The target was an excisionase from Bacillota. Its site for the antibody Fv combined a helix-loop-helix stretch, bearing two lysines, with hydrophobic residues and exposed backbone near the C terminus. Every structure and outcome described here was computed, and none came from a binding experiment.

Target sequence: MAKSIEDLSTKFLLTFEESSIYFGIGKNKLRNMANYSNTPPDWVVHNGNKTLIKRVLLEKYLLNAETI

Starting antibody: VH: EVQLVQSGAEVKKPGSSVKVSCKASGYTFRSYLISWVRQAPGQGLEWMGEIDIMIDIAYYAQKFQGRVTITADESTSTAYMELSSLRSEDTAVYYCARRPFFFLGDPTYWGQGTLVTVSS VL: NFMLTQPHSVSESPGKTVTISCTRSSGSISISTIQWYQQRPGSAPTTVIYRASLRPSGVPDRFSGSIDSSSNSASLTISGLKTEDEADYYCQSDDLDTDLVVFGGGTKLTVL

Predicted structure:
């Protein structure tokens, strides 16, 4: 499968499964992070019935959370 | 420096509850997971659960579901683990551990452990 | 969901090299969540390797970690063994599908 960290590092949009692999965060934790507020985070994209993750924005969000 | 300081040893009777605290310092408390891991005498490490403090959601090992409650108080930078309906088999050292969300960054840091003895 | 299997014990002489394996029973081993802990008798665990191969500050470079995808395993290698390396060693990985944390059974390292 094309789900190595290296393959994923070149994609702008990731699924929850791909994000889980790339970030090493459980899928349920990622879903809860995406959905805990009524307003979706800026790193979440809804495309019809699909929810996708803006890889670079989630990276930035996680890095910034360490400084808050 | 990252520090996790746990509450002192406890002796409990079967059927009672214990609540262990884990006070964190040296980092942004809400930005990391706090796991609870126990170790019975002579045994290995057993994961009990952990909390995502930022969104106040806890995740539990199936074995402990219904008996363990993990919480955190951001105002005091303290996580708690409460285990109810104690049995002699729950005699163990209980550890808290800080785990990263984004682990390109930091390793796990461990508290010093809290001995809980369950006996009549 | 999956188990992490370690040898129960390993031993080796001072100055030599030892490797401790950690084999995942199902699903592919995940580099990003692999950590190794050292626990000396009477002490809390400390992290010696995270993300399969990275050393925390203060951990000597004689500790190293690796992944072997063909055997679905991680390895902790300790070279130049010292008597203070006698400890129990645990591997740990996350189950990304269930969000559960899985520990290996631990390996007792004896330095003879």
């Amino acid at each position: 499968m094309a789900k190595s960290i290296e393959d994923l590092s070149t994609k702008f949009l990731l699924t929850f499964e791909e994000s889980s692999i790339y970030f090493g965060i459980g899928k349920n934790k990622l879903r809860n992070m995406a959905n805990y507020s009524n307003t979706p985070p800026d790193w979440v994209v809804h495309n019809g019935n699909k929810t996708l993750i803006k890889r670079v924005l989630l990276e930035k969000y996680l890095l910034n959370a360490e400084t808050i | 420096e990252v520090q996790l300081v746990q509450s002192g040893a406890e002796v409990k009777k079967p059927g009672s509850s214990v609540k262990v605290s884990c006070k964190a310092s040296g980092y942004t408390f809400r930005s990391y997971l706090i796991s609870w891991v126990r170790q019975a005498p002579g045994q290995g490490l057993e994961w009990m659960g952990e909390i995502d403090i930022m969104i106040d959601i806890a995740y539990y090992a199936q074995k402990f579901q219904g008996r363990v409650t993990i919480t955190a108080d951001e105002s005091t930078s303290t996580a708690y683990m409460e285990l109810s309906s104690l049995r002699s088999e729950d005699t163990a050292v209980y550890y808290c551990a800080r785990r990263p969300f984004f682990f390109l960054g930091d390793p796990t840091y461990w508290g010093q452990g809290t001995l809980v003895t369950v006996s009549s | 969901n999956f188990m992490l299997t370690q040898p129960h014990s390993v031993s080796e002489s001072p100055g030599k090299t030892v490797t401790i394996s950690c084999t995942r029973s199902s699903g592919s081993i995940s580099i990003s969540t692999i950590q190794w802990y050292q626990q000396r008798p009477g002490s809390a665990p400390t992290t010696v390797i995270y993300r399969a191969s990275l050393r925390p500050s203060g951990v000597p470079d004689r500790f190293s970690g690796s992944i072997d995808s063909s055997s679905n395993s991680a390895s902790l290698t300790i070279s130049g063994l010292k008597t203070e390396d006698e400890a129990d060693y645990y591997c740990q990985s996350d189950d990304l599908d269930t969000d559960l944390v899985v520990f290996g059974g631990g390996t007792k390292l004896t330095v003879l």

Numbering is sequential along each chain. Each variant was made from the template, the best design up to that point.

## Variant 1

Heavy-chain Ile57Thr + light-chain Leu96Phe changed an isoleucine touching target Asn32 and a leucine that lay against target Gly24 and Ile25 and shared a backbone hydrogen bond with Lys27. The calculation strongly disfavored the pair. No reliable pose emerged to explain why.

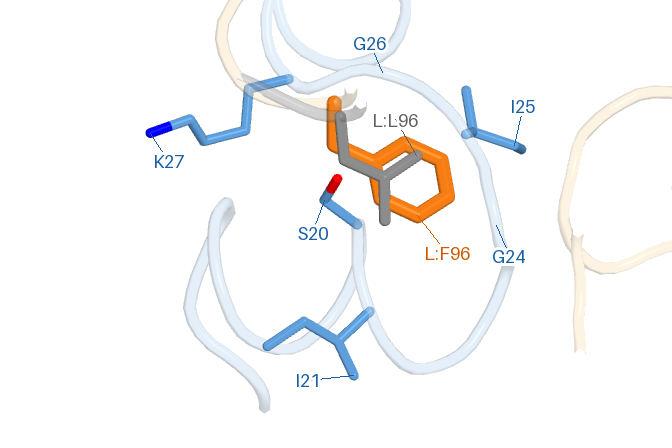
Light-chain Leu96Phe is overlaid on the template's pose near target Gly24, Ile25 and Lys27, with the old side chain gray, the new orange and target residues blue. In every panel, a dashed line is a polar contact in that particular model; the text goes by what most predictions agree on, which may be fewer bonds.

## Variant 2

In heavy-chain Thr28Arg + Met54Asn, the threonine had hydrogen-bonded to the backbone of target Ile68, while the methionine grazed target Tyr61 and Ala65. This variant was disfavored, and its placement was too uncertain to interpret.

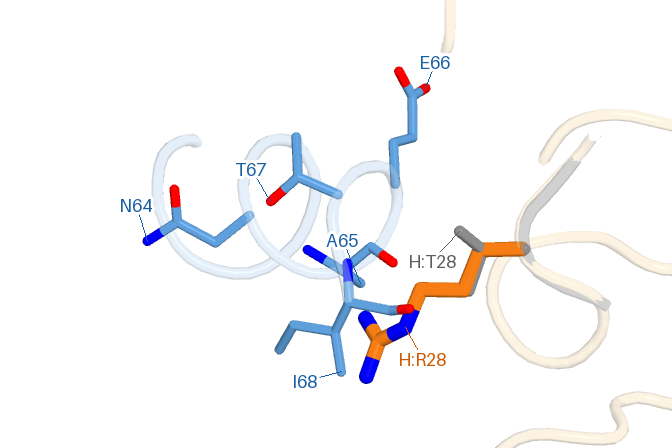
Heavy-chain Thr28Arg is overlaid on the template's pose beside target Asn64 to Ile68.

## Variant 3

Heavy-chain Tyr32Phe + Tyr59Leu replaced one tyrosine resting on target Glu66 and another that touched target Lys29 and hydrogen-bonded to Asn32. It was strongly disfavored by the calculation. Losing the hydroxyl groups may have mattered, but there was no dependable pose to check.

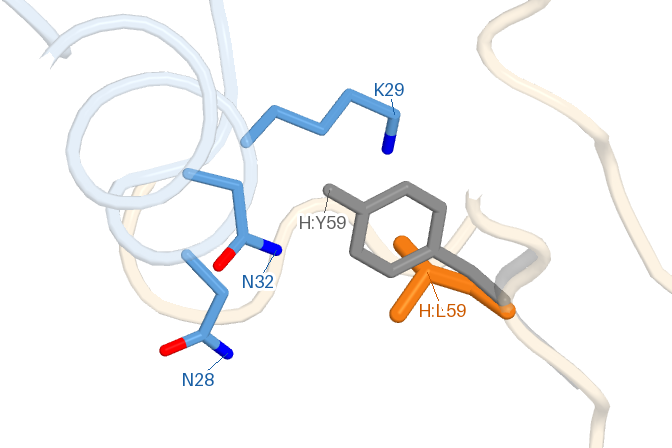
Heavy-chain Tyr59Leu is overlaid on the template's pose near target Asn28, Lys29 and Asn32.

## Variant 4

Heavy-chain Ile55Phe + Phe102Pro altered an isoleucine contacting target Asn32, Met33 and Tyr36, and a ring contacting target Phe23, Glu59, Leu62 and Leu63. The calculation disfavored it. The binding mode was unresolved, although proline plausibly could not cover the same hydrophobic surface.

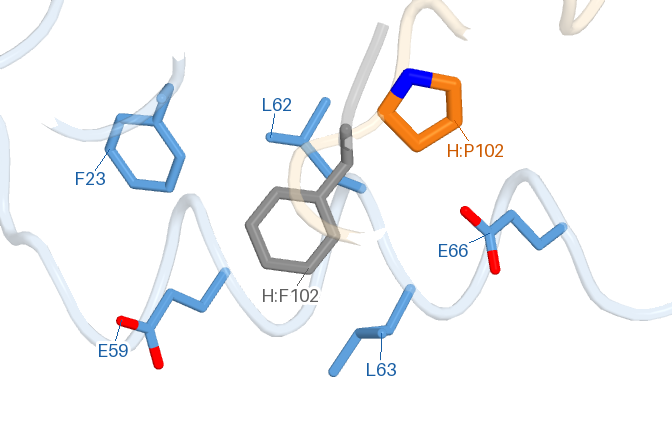
Heavy-chain Phe102Pro appears with target Phe23, Leu62 and Leu63.

## Variant 5

Heavy-chain Phe101Leu + light-chain Ile31Thr exchanged a ring on target Met33 and an isoleucine with no steady contact. The pair was favored by the calculation and became the template. Leucine kept the Met33 contact, and threonine made no lasting one. Heavy-chain Phe102 gained target Ile25, and light-chain Asp99 hydrogen-bonded to the backbone of target Lys27. The smaller leucine may have let its neighbor settle, though neither mutation was tested alone.

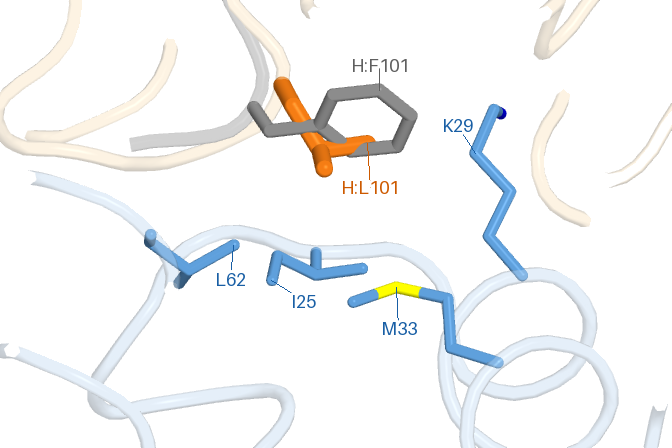
Heavy-chain Phe101Leu appears with target Ile25, Met33 and Leu62.

## Variant 6

Heavy-chain Ile57Thr + light-chain Thr33Tyr changed residues that respectively packed against target Asn32 and brushed Gly24. The calculation showed no clear preference, so the template stayed. Threonine scarcely reached Asn32, while tyrosine met target Ile5, perhaps offsetting that loss.

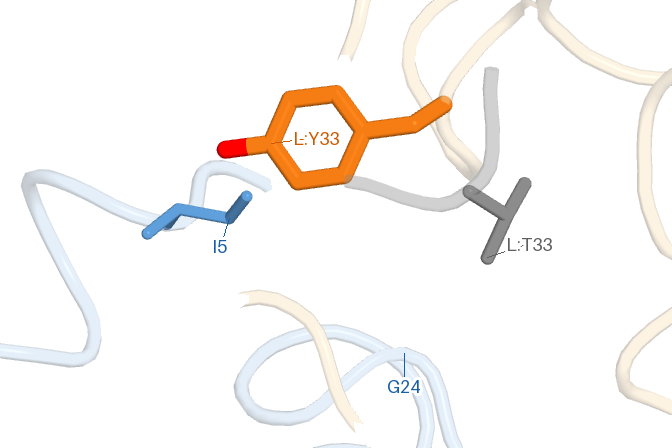
Light-chain Thr33Tyr is shown with target Ile5 and Gly24.

## Variant 7

In heavy-chain Asp52Leu + light-chain Leu54Ile, the aspartate had only grazed target Met33, and the light-chain leucine had no stable contact. The calculation favored this variant, and both mutations were carried forward. Heavy-chain Leu52 packed against target Lys29 and Met33, light-chain Asp97 gained packing against target Lys27, and light-chain Ile54 remained uninvolved. A nonpolar group probably suited methionine and the hydrocarbon stem of lysine better than a carboxylate did, although its effect was not isolated.

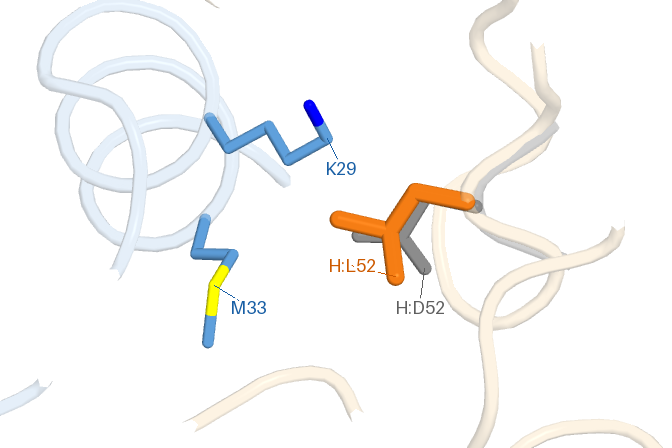
Heavy-chain Asp52Leu is shown with target Lys29 and Met33.

## Variant 8

Heavy-chain Thr28Ser + Phe103His replaced the hydrogen-bond partner of target Ile68 and a ring on target Tyr22 and Phe23. Neither favored nor disfavored, it was not adopted. Serine only brushed target Ala65, but histidine stayed against Phe23 and hydrogen-bonded to the backbones of Tyr22 and Phe23, possibly balancing packing lost elsewhere.

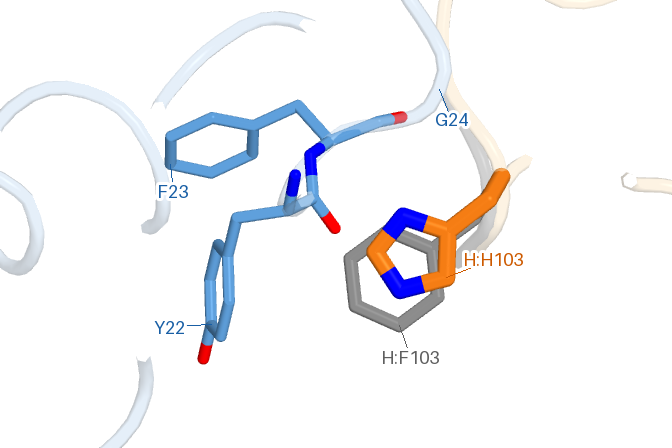
Heavy-chain Phe103His appears beside target Tyr22, Phe23 and Gly24.

## Variant 9

Heavy-chain Ile53Pro + Leu101Phe changed an isoleucine without steady contacts and a leucine that now touched target Ile25, Met33 and Leu62. The result was disfavored. Phenylalanine kept those partners and proline found none, but heavy-chain Leu52 and Leu104 lost their packing. Either the larger ring or a proline-constrained loop could have displaced them.

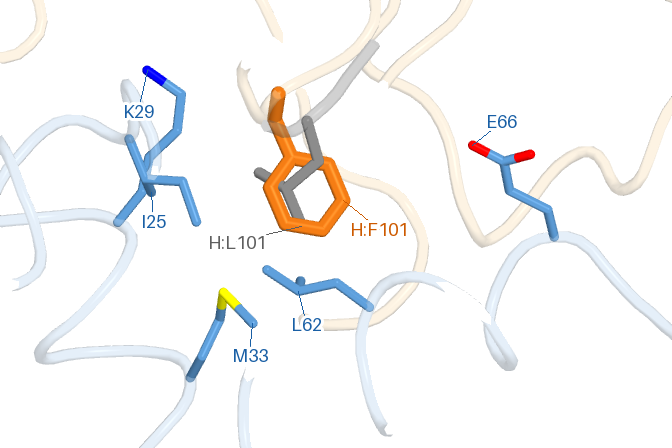
Heavy-chain Leu101Phe is drawn with target Ile25, Met33 and Leu62.

## Variant 10

Heavy-chain Phe102Pro + light-chain Ser30Gly removed a ring lying among target Phe23, Ile25, Leu62, Leu63 and Glu66, and a serine lacking a regular partner. The calculation disfavored the change. Proline reached only target Gly24, and heavy-chain Phe103 picked up target Glu59 and Leu62. As in variant 4, losing the ring was a likely cost.

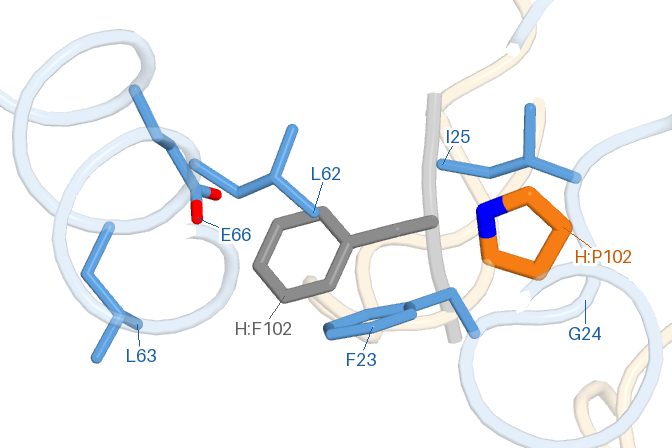
Heavy-chain Phe102Pro is drawn with target Phe23, Gly24, Leu62 and Leu63.

## Variant 11

Heavy-chain Leu52Ile + Ile57Thr altered the leucine on target Lys29 and Met33 and the isoleucine on Asn32. This combination was strongly disfavored. The new isoleucine missed Met33, threonine hardly met Asn32, and light-chain Asp99 lost its salt bridge to target Lys29. Side-chain shape may therefore have mattered at position 52, since isoleucine branches closer to the backbone.

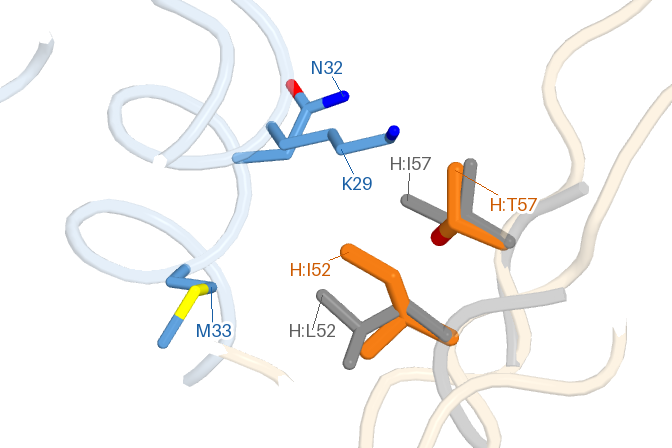
Heavy-chain Leu52Ile + Ile57Thr is shown with target Lys29, Asn32 and Met33.

## Variant 12

Heavy-chain Leu101Lys + light-chain Leu96Tyr replaced one leucine on target Ile25, Met33 and Leu62, and another on Gly24 and Ile25. The calculation rated it about level with the template, which was retained. Lysine hydrogen-bonded to the backbones of target Asn64 and Thr67, while tyrosine covered target Ser20, Ile21 and Gly24. A rearranged interface apparently compensated for the lost packing.

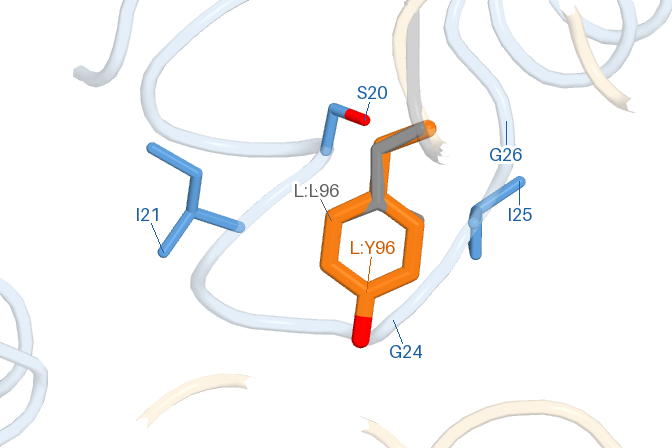
Light-chain Leu96Tyr appears with target Ser20, Ile21, Gly24 and Ile25.

## Variant 13

In heavy-chain Ser31Tyr + Glu50Gln, serine had hydrogen-bonded to the backbone of target Ala65, and glutamate had formed a salt bridge with target Lys29. The calculation strongly disfavored the variant. Tyrosine touched Ala65 without the hydrogen bond, and neutral glutamine only skimmed Lys29. Either polar loss could have been responsible.

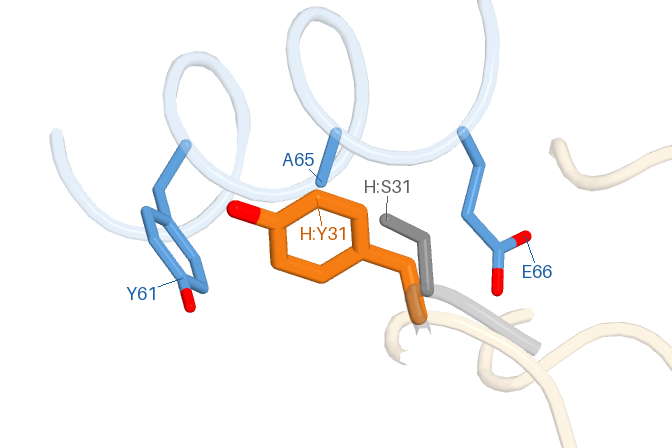
Heavy-chain Ser31Tyr is shown near target Tyr61, Ala65 and Glu66.

## Variant 14

Heavy-chain Leu33Gly + light-chain Asp97Lys removed a leucine against target Lys29 and reversed a charge paired with target Lys27. It was heavily disfavored. Glycine made no steady contact, the new lysine merely grazed target Lys27 and Asn28, and light-chain Asp99 lost its salt bridge. Poorer packing and charge matching probably both contributed.

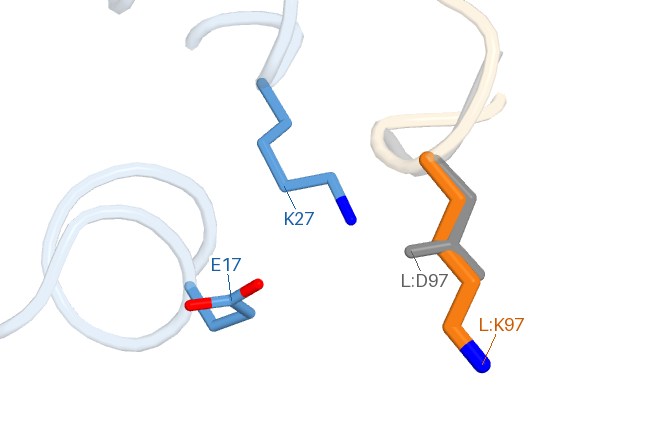
Light-chain Asp97Lys appears with target Glu17 and Lys27.

## Variant 15

Heavy-chain Ile55Arg + Tyr59Arg changed residues that together covered target Asn28, Lys29, Asn32, Met33 and Tyr36. The two arginines were strongly disfavored by the calculation. Without a trustworthy pose, repulsion from the target's lysines remained a conjecture.

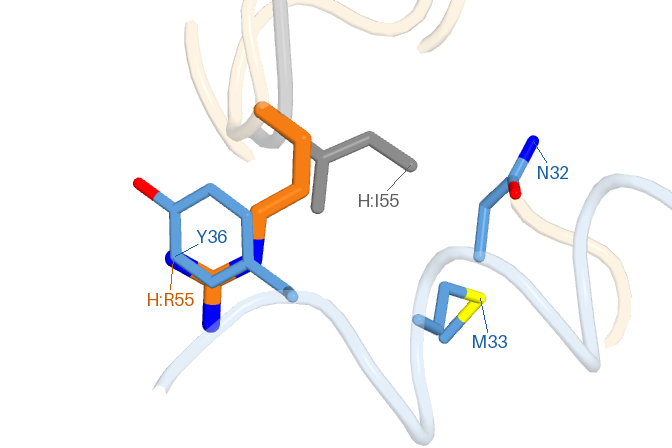
Heavy-chain Ile55Arg is overlaid on the template's pose near target Asn32, Met33 and Tyr36.

## Variant 16

Heavy-chain Tyr32Arg + Ile55Val replaced the tyrosine on target Glu66 and the isoleucine on target Asn32, Met33 and Tyr36. The calculation was essentially indifferent, and the template stood. Arginine kept the Glu66 contact and hydrogen-bonded to its backbone, perhaps compensating for the shorter valine's loss of Met33.

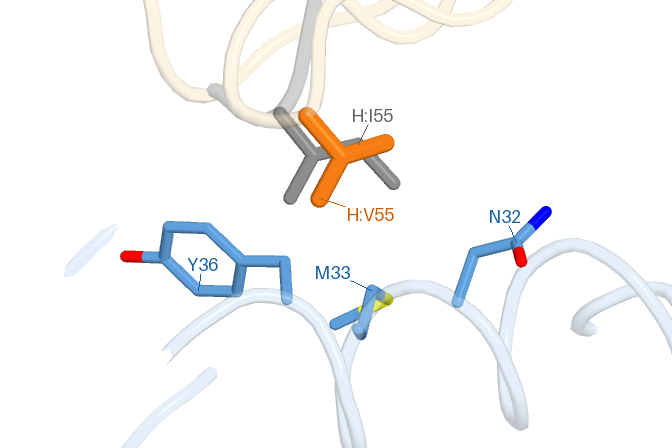
Heavy-chain Ile55Val is drawn with target Asn32, Met33 and Tyr36.

## Variant 17

In heavy-chain Tyr59Asp + Pro100His, tyrosine had lain against target Asn28 and Lys29 and hydrogen-bonded to Asn32, while proline grazed target Glu66. The pair was disfavored. Aspartate formed a salt bridge with Lys29, histidine brushed target Leu62, and heavy-chain Phe102 traded target Ile25 and Glu66 for Glu59. The added ion pair apparently could not repay the losses.

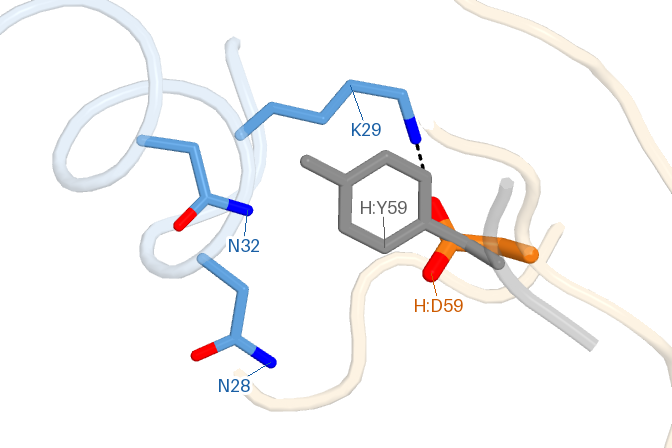
Heavy-chain Tyr59Asp appears with target Asn28, Lys29 and Asn32.

## Variant 18

Light-chain Thr31Ile + Ala52Gly changed a threonine that by now touched target Ile21 and an alanine with no stable partner. The outcome was about unchanged, and the template was kept. Neither new residue made steady contact, suggesting that the Ile21 contact mattered little.

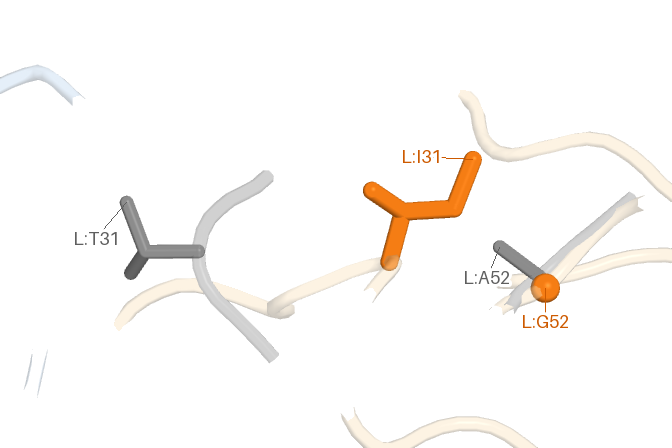
Light-chain Thr31Ile + Ala52Gly is shown with the template laid onto the variant's pose and no target residue close enough to draw.

## The resulting design

The best design was variant 7, carrying heavy-chain Asp52Leu + Phe101Leu and light-chain Ile31Thr + Leu54Ile. The calculation strongly favored it over the starting antibody and modelled its interface with confidence.

Final antibody: VH: EVQLVQSGAEVKKPGSSVKVSCKASGYTFRSYLISWVRQAPGQGLEWMGEILIMIDIAYYAQKFQGRVTITADESTSTAYMELSSLRSEDTAVYYCARRPLFFLGDPTYWGQGTLVTVSS VL: NFMLTQPHSVSESPGKTVTISCTRSSGSISTSTIQWYQQRPGSAPTTVIYRASIRPSGVPDRFSGSIDSSSNSASLTISGLKTEDEADYYCQSDDLDTDLVVFGGGTKLTVL

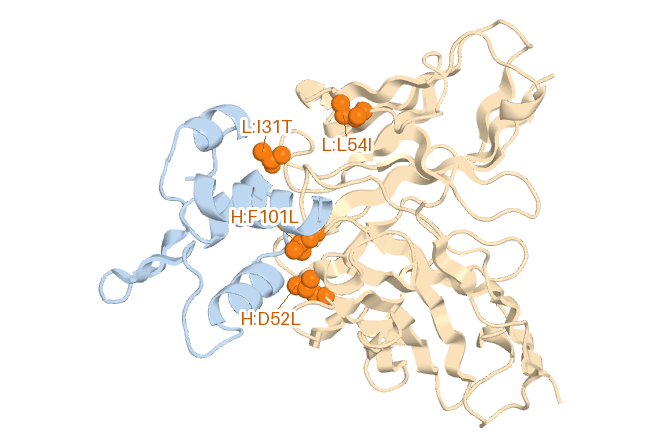
The whole complex shows the target in pale blue, the antibody in pale orange and the mutated side chains as orange spheres.

The predictions favored a hydrophobic center built from the heavy chain: leucine at 52 against target Lys29 and Met33, leucine at 101 against target Ile25, Met33 and Leu62, and an aromatic ring at 102 among target Phe23, Leu62 and Leu63. Beside it, they favored acidic partners for the target's lysines, with heavy-chain Glu50 and light-chain Asp99 facing Lys29, and light-chain Asp97 facing Lys27. The preferred designs also kept aliphatic residues at heavy-chain 33, 55 and 57, tyrosine at 59 and a small hydrogen-bonding residue at 31.

Because mutations came in pairs, these assignments remained inferences, and heavy-chain Lys101 and His103 were tolerated where new hydrogen bonds formed. The predictions argued against proline at heavy-chain 102, replacing heavy-chain Tyr59, trading heavy-chain Leu52 for isoleucine, and removing acids or adding positive charge around target Lys27 and Lys29.